The target is a DUF2577 domain-containing protein from Bacillaceae.

Target sequence: MSHRFLAIEDFNELIQSWSGRRIKVTKHEMDDVDQTEMTLNQVSYEQNTRRIDDYVPMHNLLLHGDGQIETLAAMSNQPLPSSVYEIPLENNTMYEFDGEKLFITTERGVYKIELT

Starting minibinder sequence: QSRREIIEEAIREIRRHPEEGLVRYYKIARPVILEVATIEEISEVRDLLFEGEYERAIEVLERILKRIQ

All structures and outcomes described here are a model's predictions, and none has been measured in an experiment.

## Trial 1: R24Y

Q: What does R24Y, in helix 2 of the binder, do to the starting design?

A: The variant is expected to be a weaker binder. R24 only grazes the target's M30, yet with tyrosine the model cannot place the binder reliably. So light a contact does not explain the loss. The starting design remains the running best.

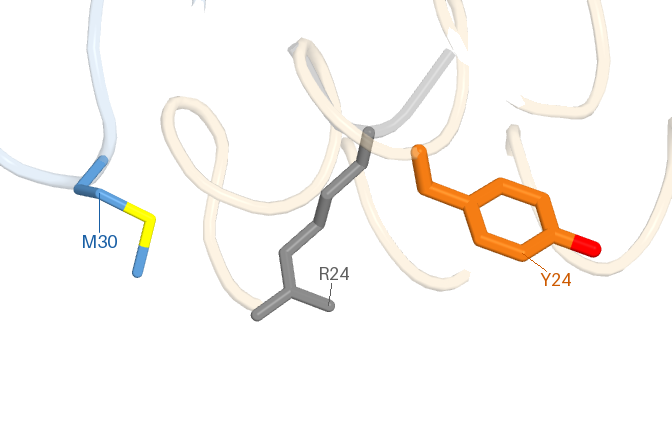
R24Y beside the target's M30, with the old side chain in gray, the new one in orange and the target residue in blue. Dashes in these pictures mark polar contacts in a single prediction; only those that persist from model to model count as bonds in the text.

## Trial 2: L22I and V23I

Q: How do L22I and V23I fare together in helix 2?

A: By the model, this design is less likely to bind. L22 rests against the target's H28 and V110, and V23 against its H28, E29 and M30. With the isoleucines, no dependable complex emerges. Both changes keep the side chains hydrophobic, so shape probably matters here, though neither can be blamed alone.

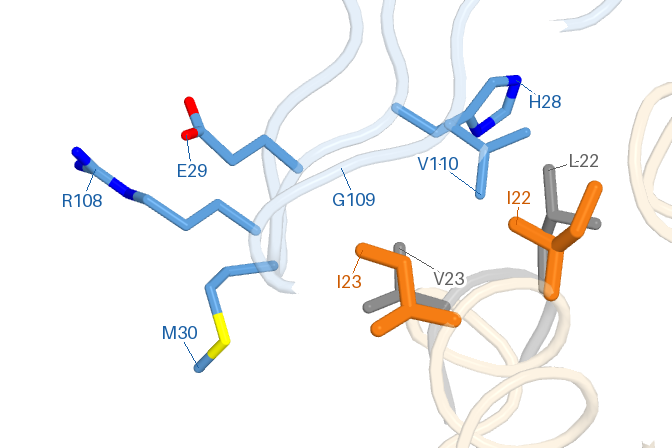
L22I and V23I with the target's H28, E29, M30 and V110.

## Trial 3: K27N

Q: What happens when K27N puts a shorter, neutral side chain in helix 2?

A: The design is about as likely to bind as before, by the model, and the change is not kept. Lysine and asparagine alike just brush the target's E107, suggesting that the charge contributes little here. Elsewhere, binder I39 gains contact with target F5, and binder R46 loses its salt bridge to target D98.

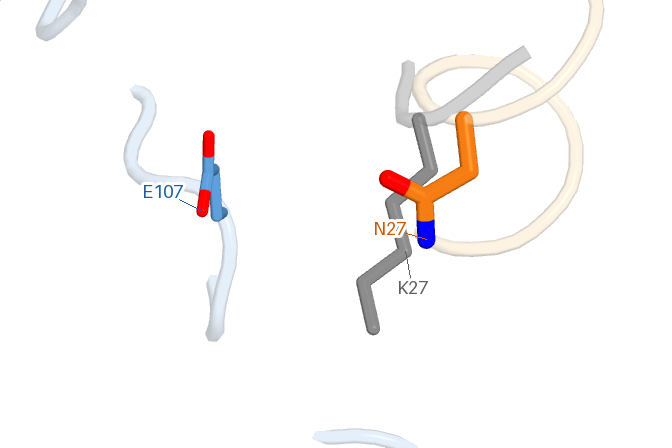
K27N near the target's E107.

## Trial 4: E20R and F50Y

Q: What comes of pairing E20R, in a binder loop, with F50Y in helix 3?

A: A weaker binder is expected. E20 lies against the target's M30, close to the like charge of its D31, while F50 nestles among the target's H28, F103, V110 and K112. Arginine might seem a good partner for D31, but the variant has no convincing placement, and the effects of the changes cannot be separated.

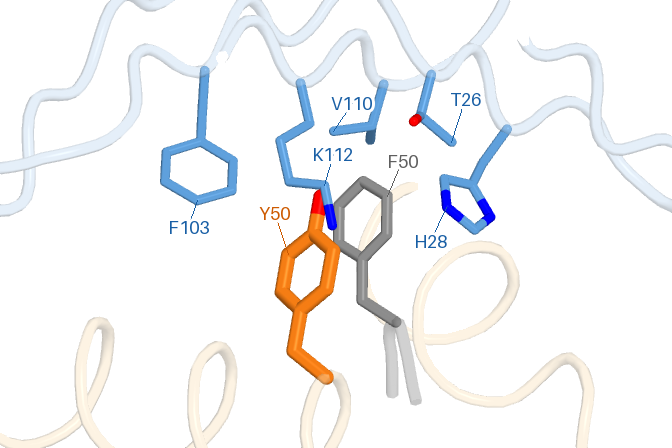
F50Y among the target's T26, H28, F103, V110 and K112.

## Trial 5: R24V

Q: How does a small hydrophobic residue do in helix 2, with R24V?

A: It leaves the design less likely to bind, by the model. Arginine's glancing contact with target M30 gives way to an uncertain binding arrangement. Since tyrosine also loses here, arginine's charge or its greater tendency to form a helix may matter, though the contacts do not settle this.

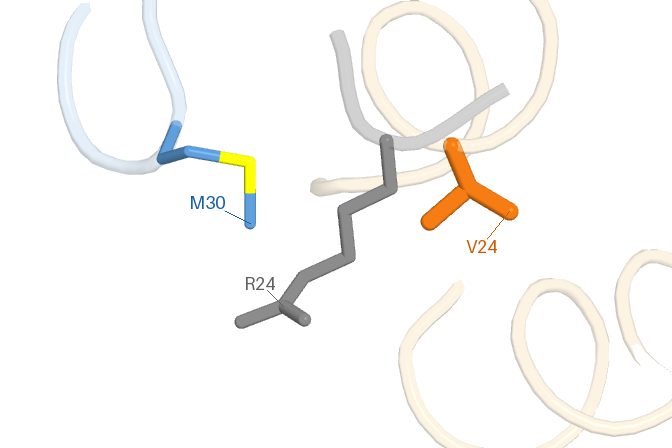
R24V next to the target's M30.

## Trial 6: R46Y

Q: What is the effect of R46Y in helix 3?

A: This design is expected to be a weaker binder. R46 forms salt bridges with the target's E96 and D98 and leans on its F103, whereas the tyrosine variant finds no clear position. A ring could offer packing, but it cannot supply the positive charge that this acidic patch appears to favor.

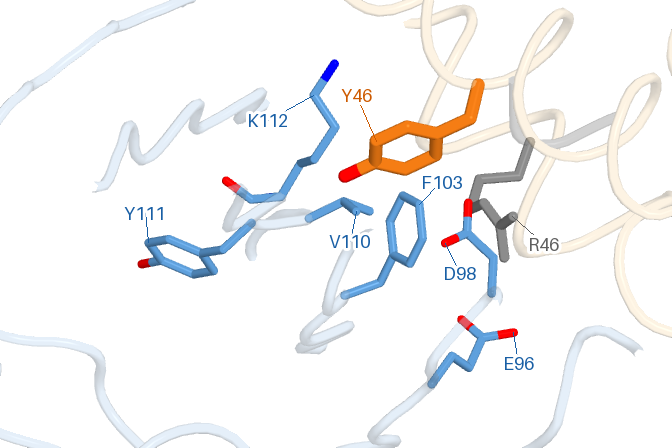
R46Y with the target's E96, D98 and F103.

## Trial 7: D47A

Q: Where does D47A, which removes a negative charge from helix 3, leave the design?

A: It is less likely to bind, by the model. D47 sits near the target's D98, so alanine might have relieved a repulsion, yet the predicted complex becomes unreliable. The contacts do not account for this.

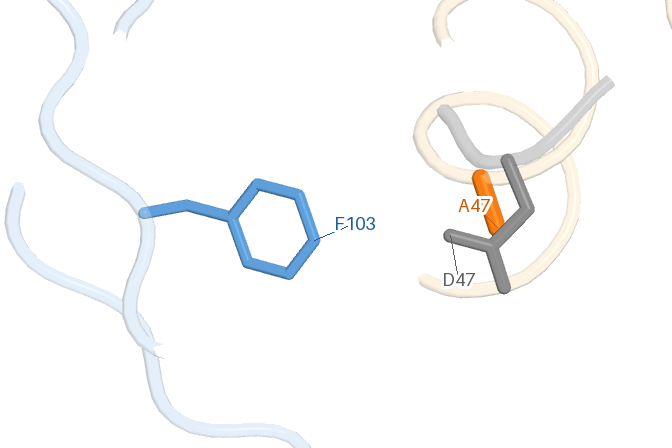
D47A near the target's F103.

## Trial 8: I42R

Q: What if I42R swaps a hydrophobic residue in helix 3 for a charged one?

A: The result is expected to be a far stronger binder and becomes the running best. Isoleucine scarcely reaches the target's F5 and E96, while arginine lies against F5 and forms a salt bridge with E96. Its long carbon chain and charged tip seem to suit an aromatic ring beside an acid. Binder F50 also gains contact with target Y111, although binder R46 loses its bridge to target D98.

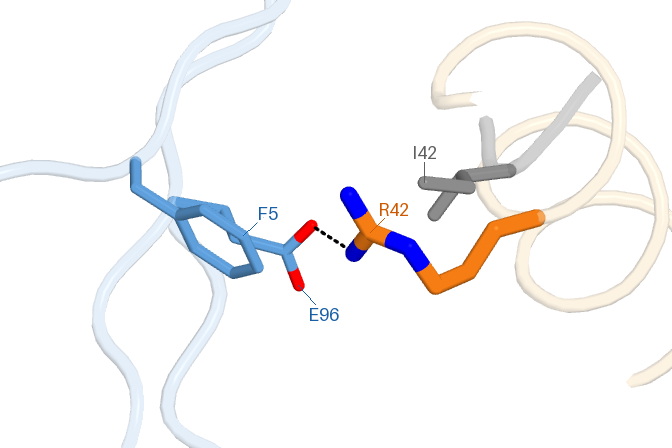
I42R with the target's F5 and E96.

## Trial 9: D47L

Q: With R42 now in the binder, how does D47L fare in the same helix?

A: The model rates it far less likely to bind. Leucine removes the like charge near target D98, as alanine did, and again no trustworthy complex results. Aspartate may have a role that its target contacts do not reveal.

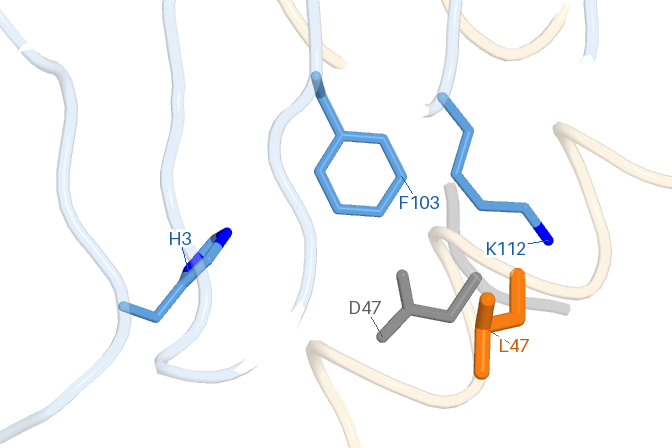
D47L with the target's H3, F103 and K112.

## Trial 10: E40F

Q: What does E40F do by adding an aromatic ring early in helix 3?

A: A much weaker binder is expected. E40 has no lasting contact with the target in the running best, yet with phenylalanine the binder's placement is uncertain. No lost contact explains this, although trading a charge for a bulky hydrophobic group could disturb the binder itself.

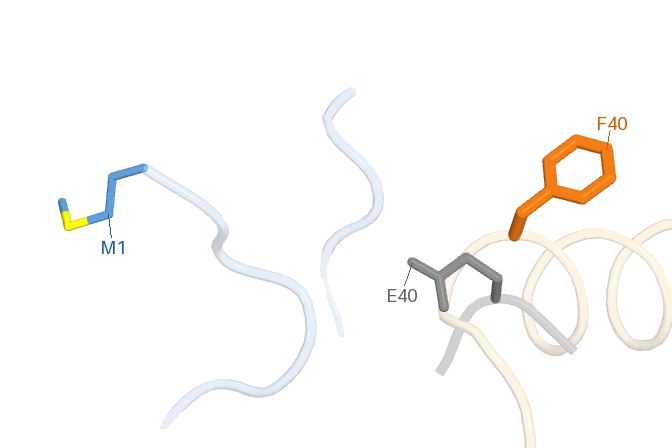
E40F near the target's M1.

## Trial 11: I6V and I39P

Q: What follows from I6V in helix 1 together with I39P in helix 3?

A: The design is more likely to bind, by the model, and both changes join the running best. Neither isoleucine nor valine at binder position 6 steadily touches the target. P39 keeps isoleucine's contact with target H3, and binder Y26 gains one with target M94. Proline is often comfortable at the start of a helix, which may apply here, but the credit cannot go to either change alone.

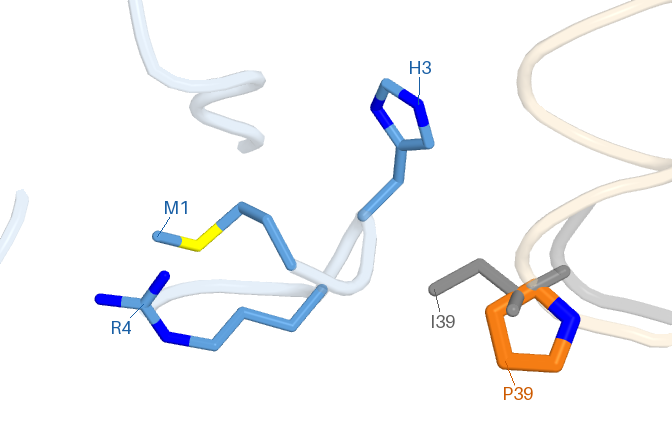
I39P with the target's M1, H3 and R4.

## Trial 12: P39N

Q: How does the design respond when P39N makes that helix 3 position polar?

A: It is expected to be a far weaker binder. Proline sits against the target's H3, whereas asparagine meets its R4 instead. Binder K27 gains contact with target M30, but that does not compensate. Isoleucine and proline both reach H3, which suggests that nonpolar packing on this histidine is useful.

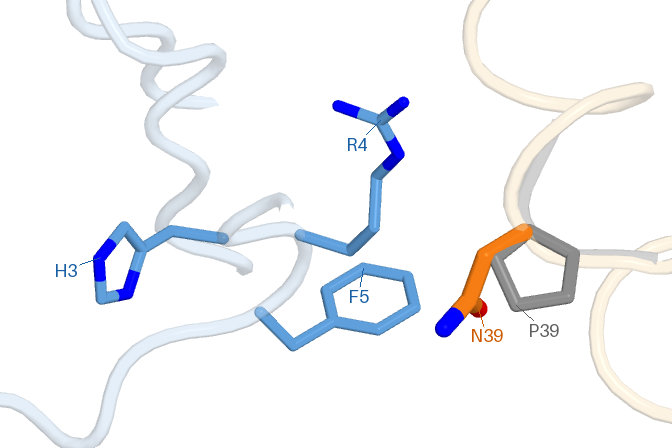
P39N with the target's H3, R4 and F5.

## Trial 13: S43H and R46L

Q: What do S43H and R46L do together in helix 3?

A: By the model, they make the design much less likely to bind. S43 touches the target's H3, and R46 pairs with its E96 while resting on its F103. The variant has no reliable fit. Losing the salt bridge is a plausible cause, as with R46Y, but crowding by the new histidine could also contribute.

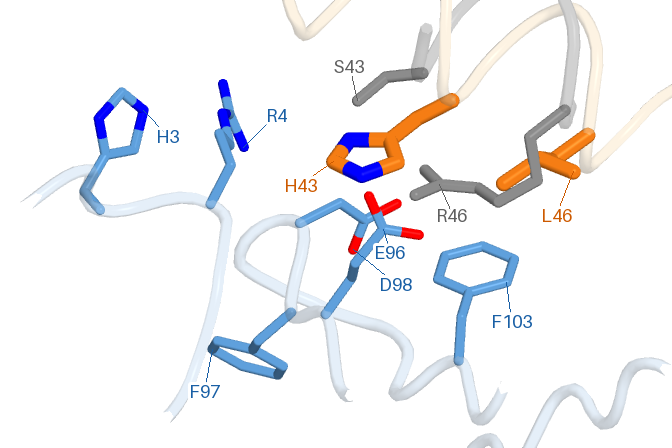
S43H and R46L with the target's H3, E96, D98 and F103.

## Trial 14: E51S

Q: Further along helix 3, what is the outcome of E51S?

A: The variant is expected to be a much weaker binder. E51 makes a salt bridge with the target's K112, and with serine the model cannot settle on a complex. Serine is short and uncharged, so the loss of that pairing is the likely reason.

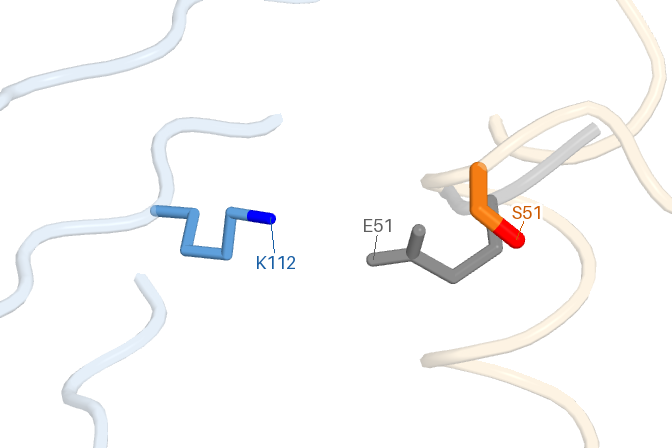
E51S beside the target's K112.

## Trial 15: E62K

Q: What happens when E62K reverses a charge in helix 4?

A: The design is expected to be about as strong a binder as the running best, which stays as it is. Neither side chain makes steady contact with the target, which may be why the reversal is tolerated.

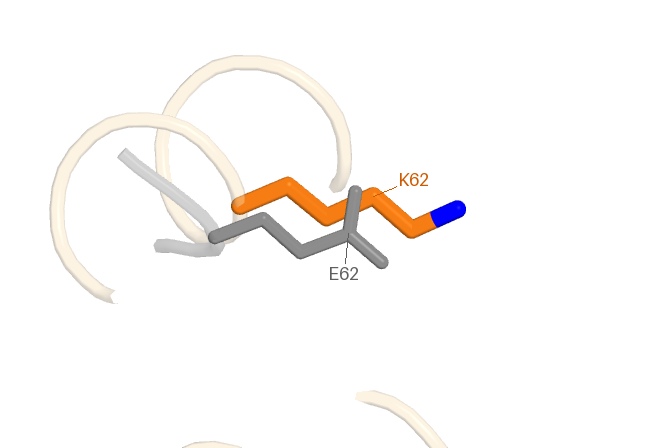
E62K on the binder, with no target residue close enough to be drawn.

## Trial 16: E40N and F50Y

Q: How do E40N and F50Y, both in helix 3, perform as a pair?

A: This design is far less likely to bind, by the model. E40 has no stable target partner, but F50 fits among the target's T26, H28, F103, V110 and K112. After the changes, the binding arrangement is unclear. Tyrosine's hydroxyl may be hard to accommodate there, consistent with trial 4. However, F50Y is never tested alone, and E40F shows that position 40 is sensitive too.

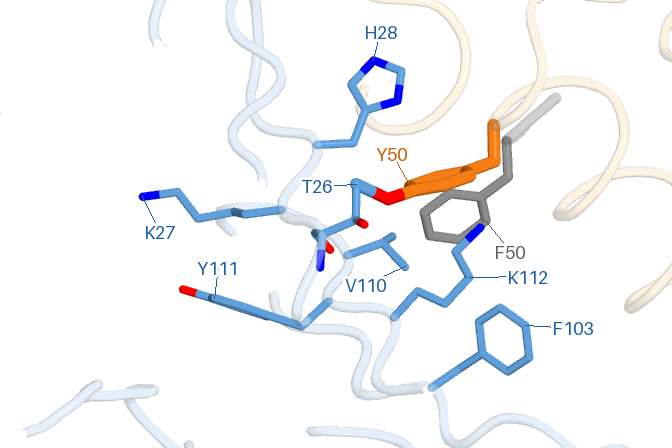
F50Y surrounded by the target's T26, H28, F103, V110 and K112.

## Trial 17: E20V

Q: What does E20V do in the loop before helix 2?

A: It gives what is expected to be a stronger binder, and this becomes the running best. Glutamate touches the target's M30 and hydrogen-bonds to the backbone of its D31, but also brings a like charge near that aspartate. Valine instead rests on the target's D31 and M75.

Nearby, binder R24 gains a salt bridge to target D31 and a hydrogen bond to the backbone of target M30. Binder K27 also meets M30, while binder Y26 loses contact with target M94. Removing the repulsion plausibly lets this target loop settle against helix 2.

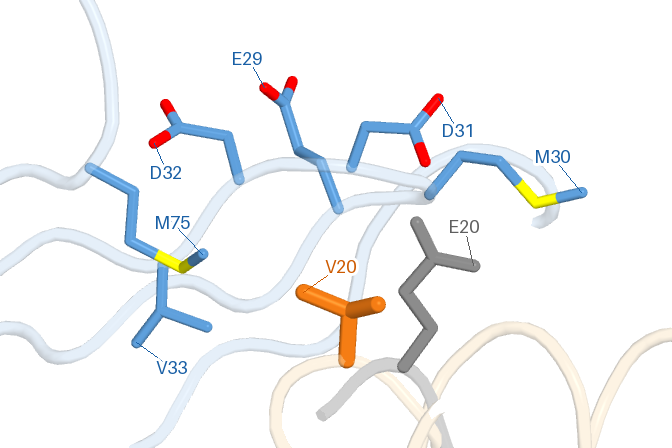
E20V with the target's M30, D31 and M75.

## Trial 18: R46G

Q: What if R46G removes a helix 3 side chain altogether?

A: The model finds the design less likely to bind. Glycine keeps neither arginine's salt bridge to target E96 nor its packing on target F103, and the binder shifts. Its V20 leaves target D31 and M75, and its V23 leaves target H28. Binder Y26 reaches F103, while binder E19 meets target M30 and nears the like charge of D31. R46 therefore seems to help hold the whole binder in position.

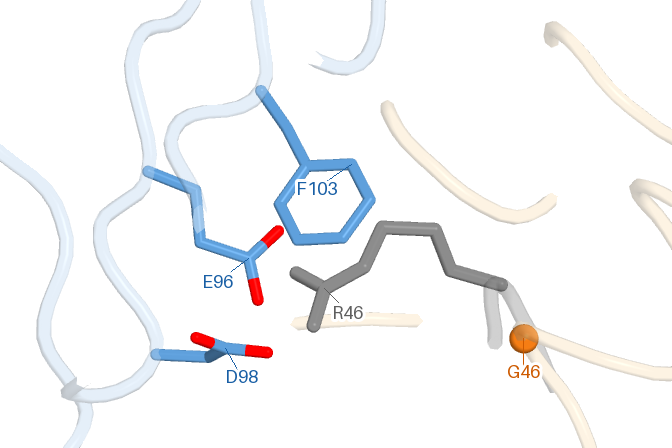
R46G with the target's E96, D98 and F103.

## Trial 19: L22H

Q: How does L22H fare, placing a polar ring in helix 2?

A: A far weaker binder is expected. Histidine keeps leucine's contacts with the target's H28 and V110 and adds a hydrogen bond to H28. Around it, binder V20 moves from target D31 and M75 to target M30, binder V23 loses M30, and binder E19 meets target V33. The new bond apparently cannot repay this rearrangement or the cost of burying a polar group.

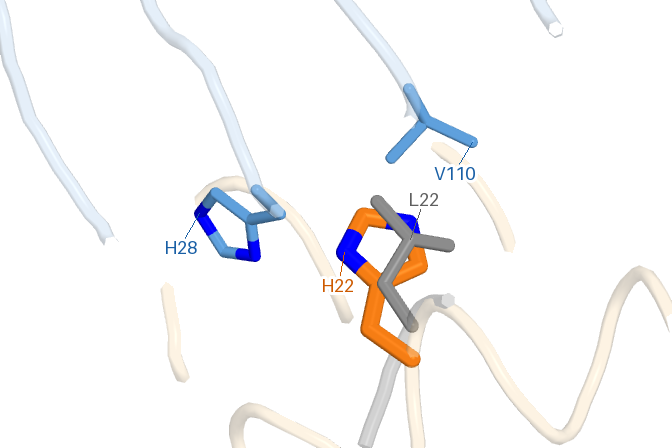
L22H with the target's H28 and V110.

## The best design and what the target wants

The best design carries I6V, E20V, I39P and I42R. It is expected to be a far stronger binder than the starting design, and the model is confident of its interface.

Final sequence: QSRREVIEEAIREIRRHPEVGLVRYYKIARPVILEVATPEERSEVRDLLFEGEYERAIEVLERILKRIQ

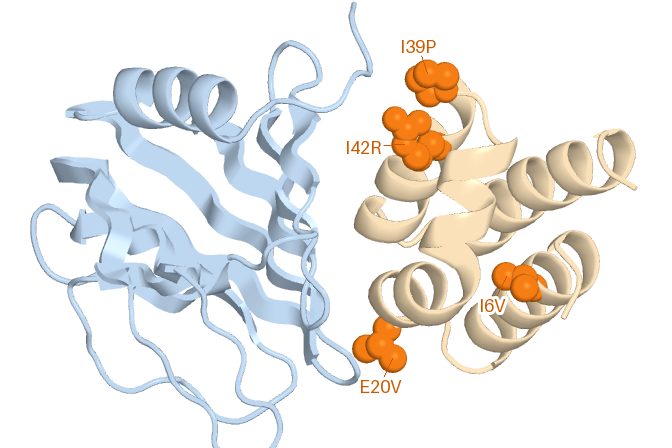
The whole final complex, with the target in pale blue, the binder in pale orange and the side chains that differ from the start as orange spheres.

The predictions favor a binder that lays hydrophobic side chains from helices 2 and 3 across the target's strands. Binder L22, V23, Y26 and F50 cover the surface around target H28, F103, T105 and V110. Leucine is favored over histidine at 22, while the case for valine at 23 and phenylalanine at 50 rests on paired changes.

Around this center, the model favors complementary charges: binder R46 with target E96, binder E51 with target K112, and binder R24 with target D31, with valine rather than glutamate at nearby position 20. Toward the target's N-terminus, it favors a nonpolar residue such as proline at 39 against target H3, and arginine at 42 against target F5. R42 keeps that packing in the final complex, though its earlier salt bridge to E96 is no longer seen.

The predictions argue against removing the charges at binder positions 24, 46 and 51, or making 22 or 39 polar. They also favor keeping binder E40, which touches target H3 in the final complex, and binder D47, despite the like charge beside it. A residue that looks idle or unfavorable from its contacts can still be costly to replace in the model.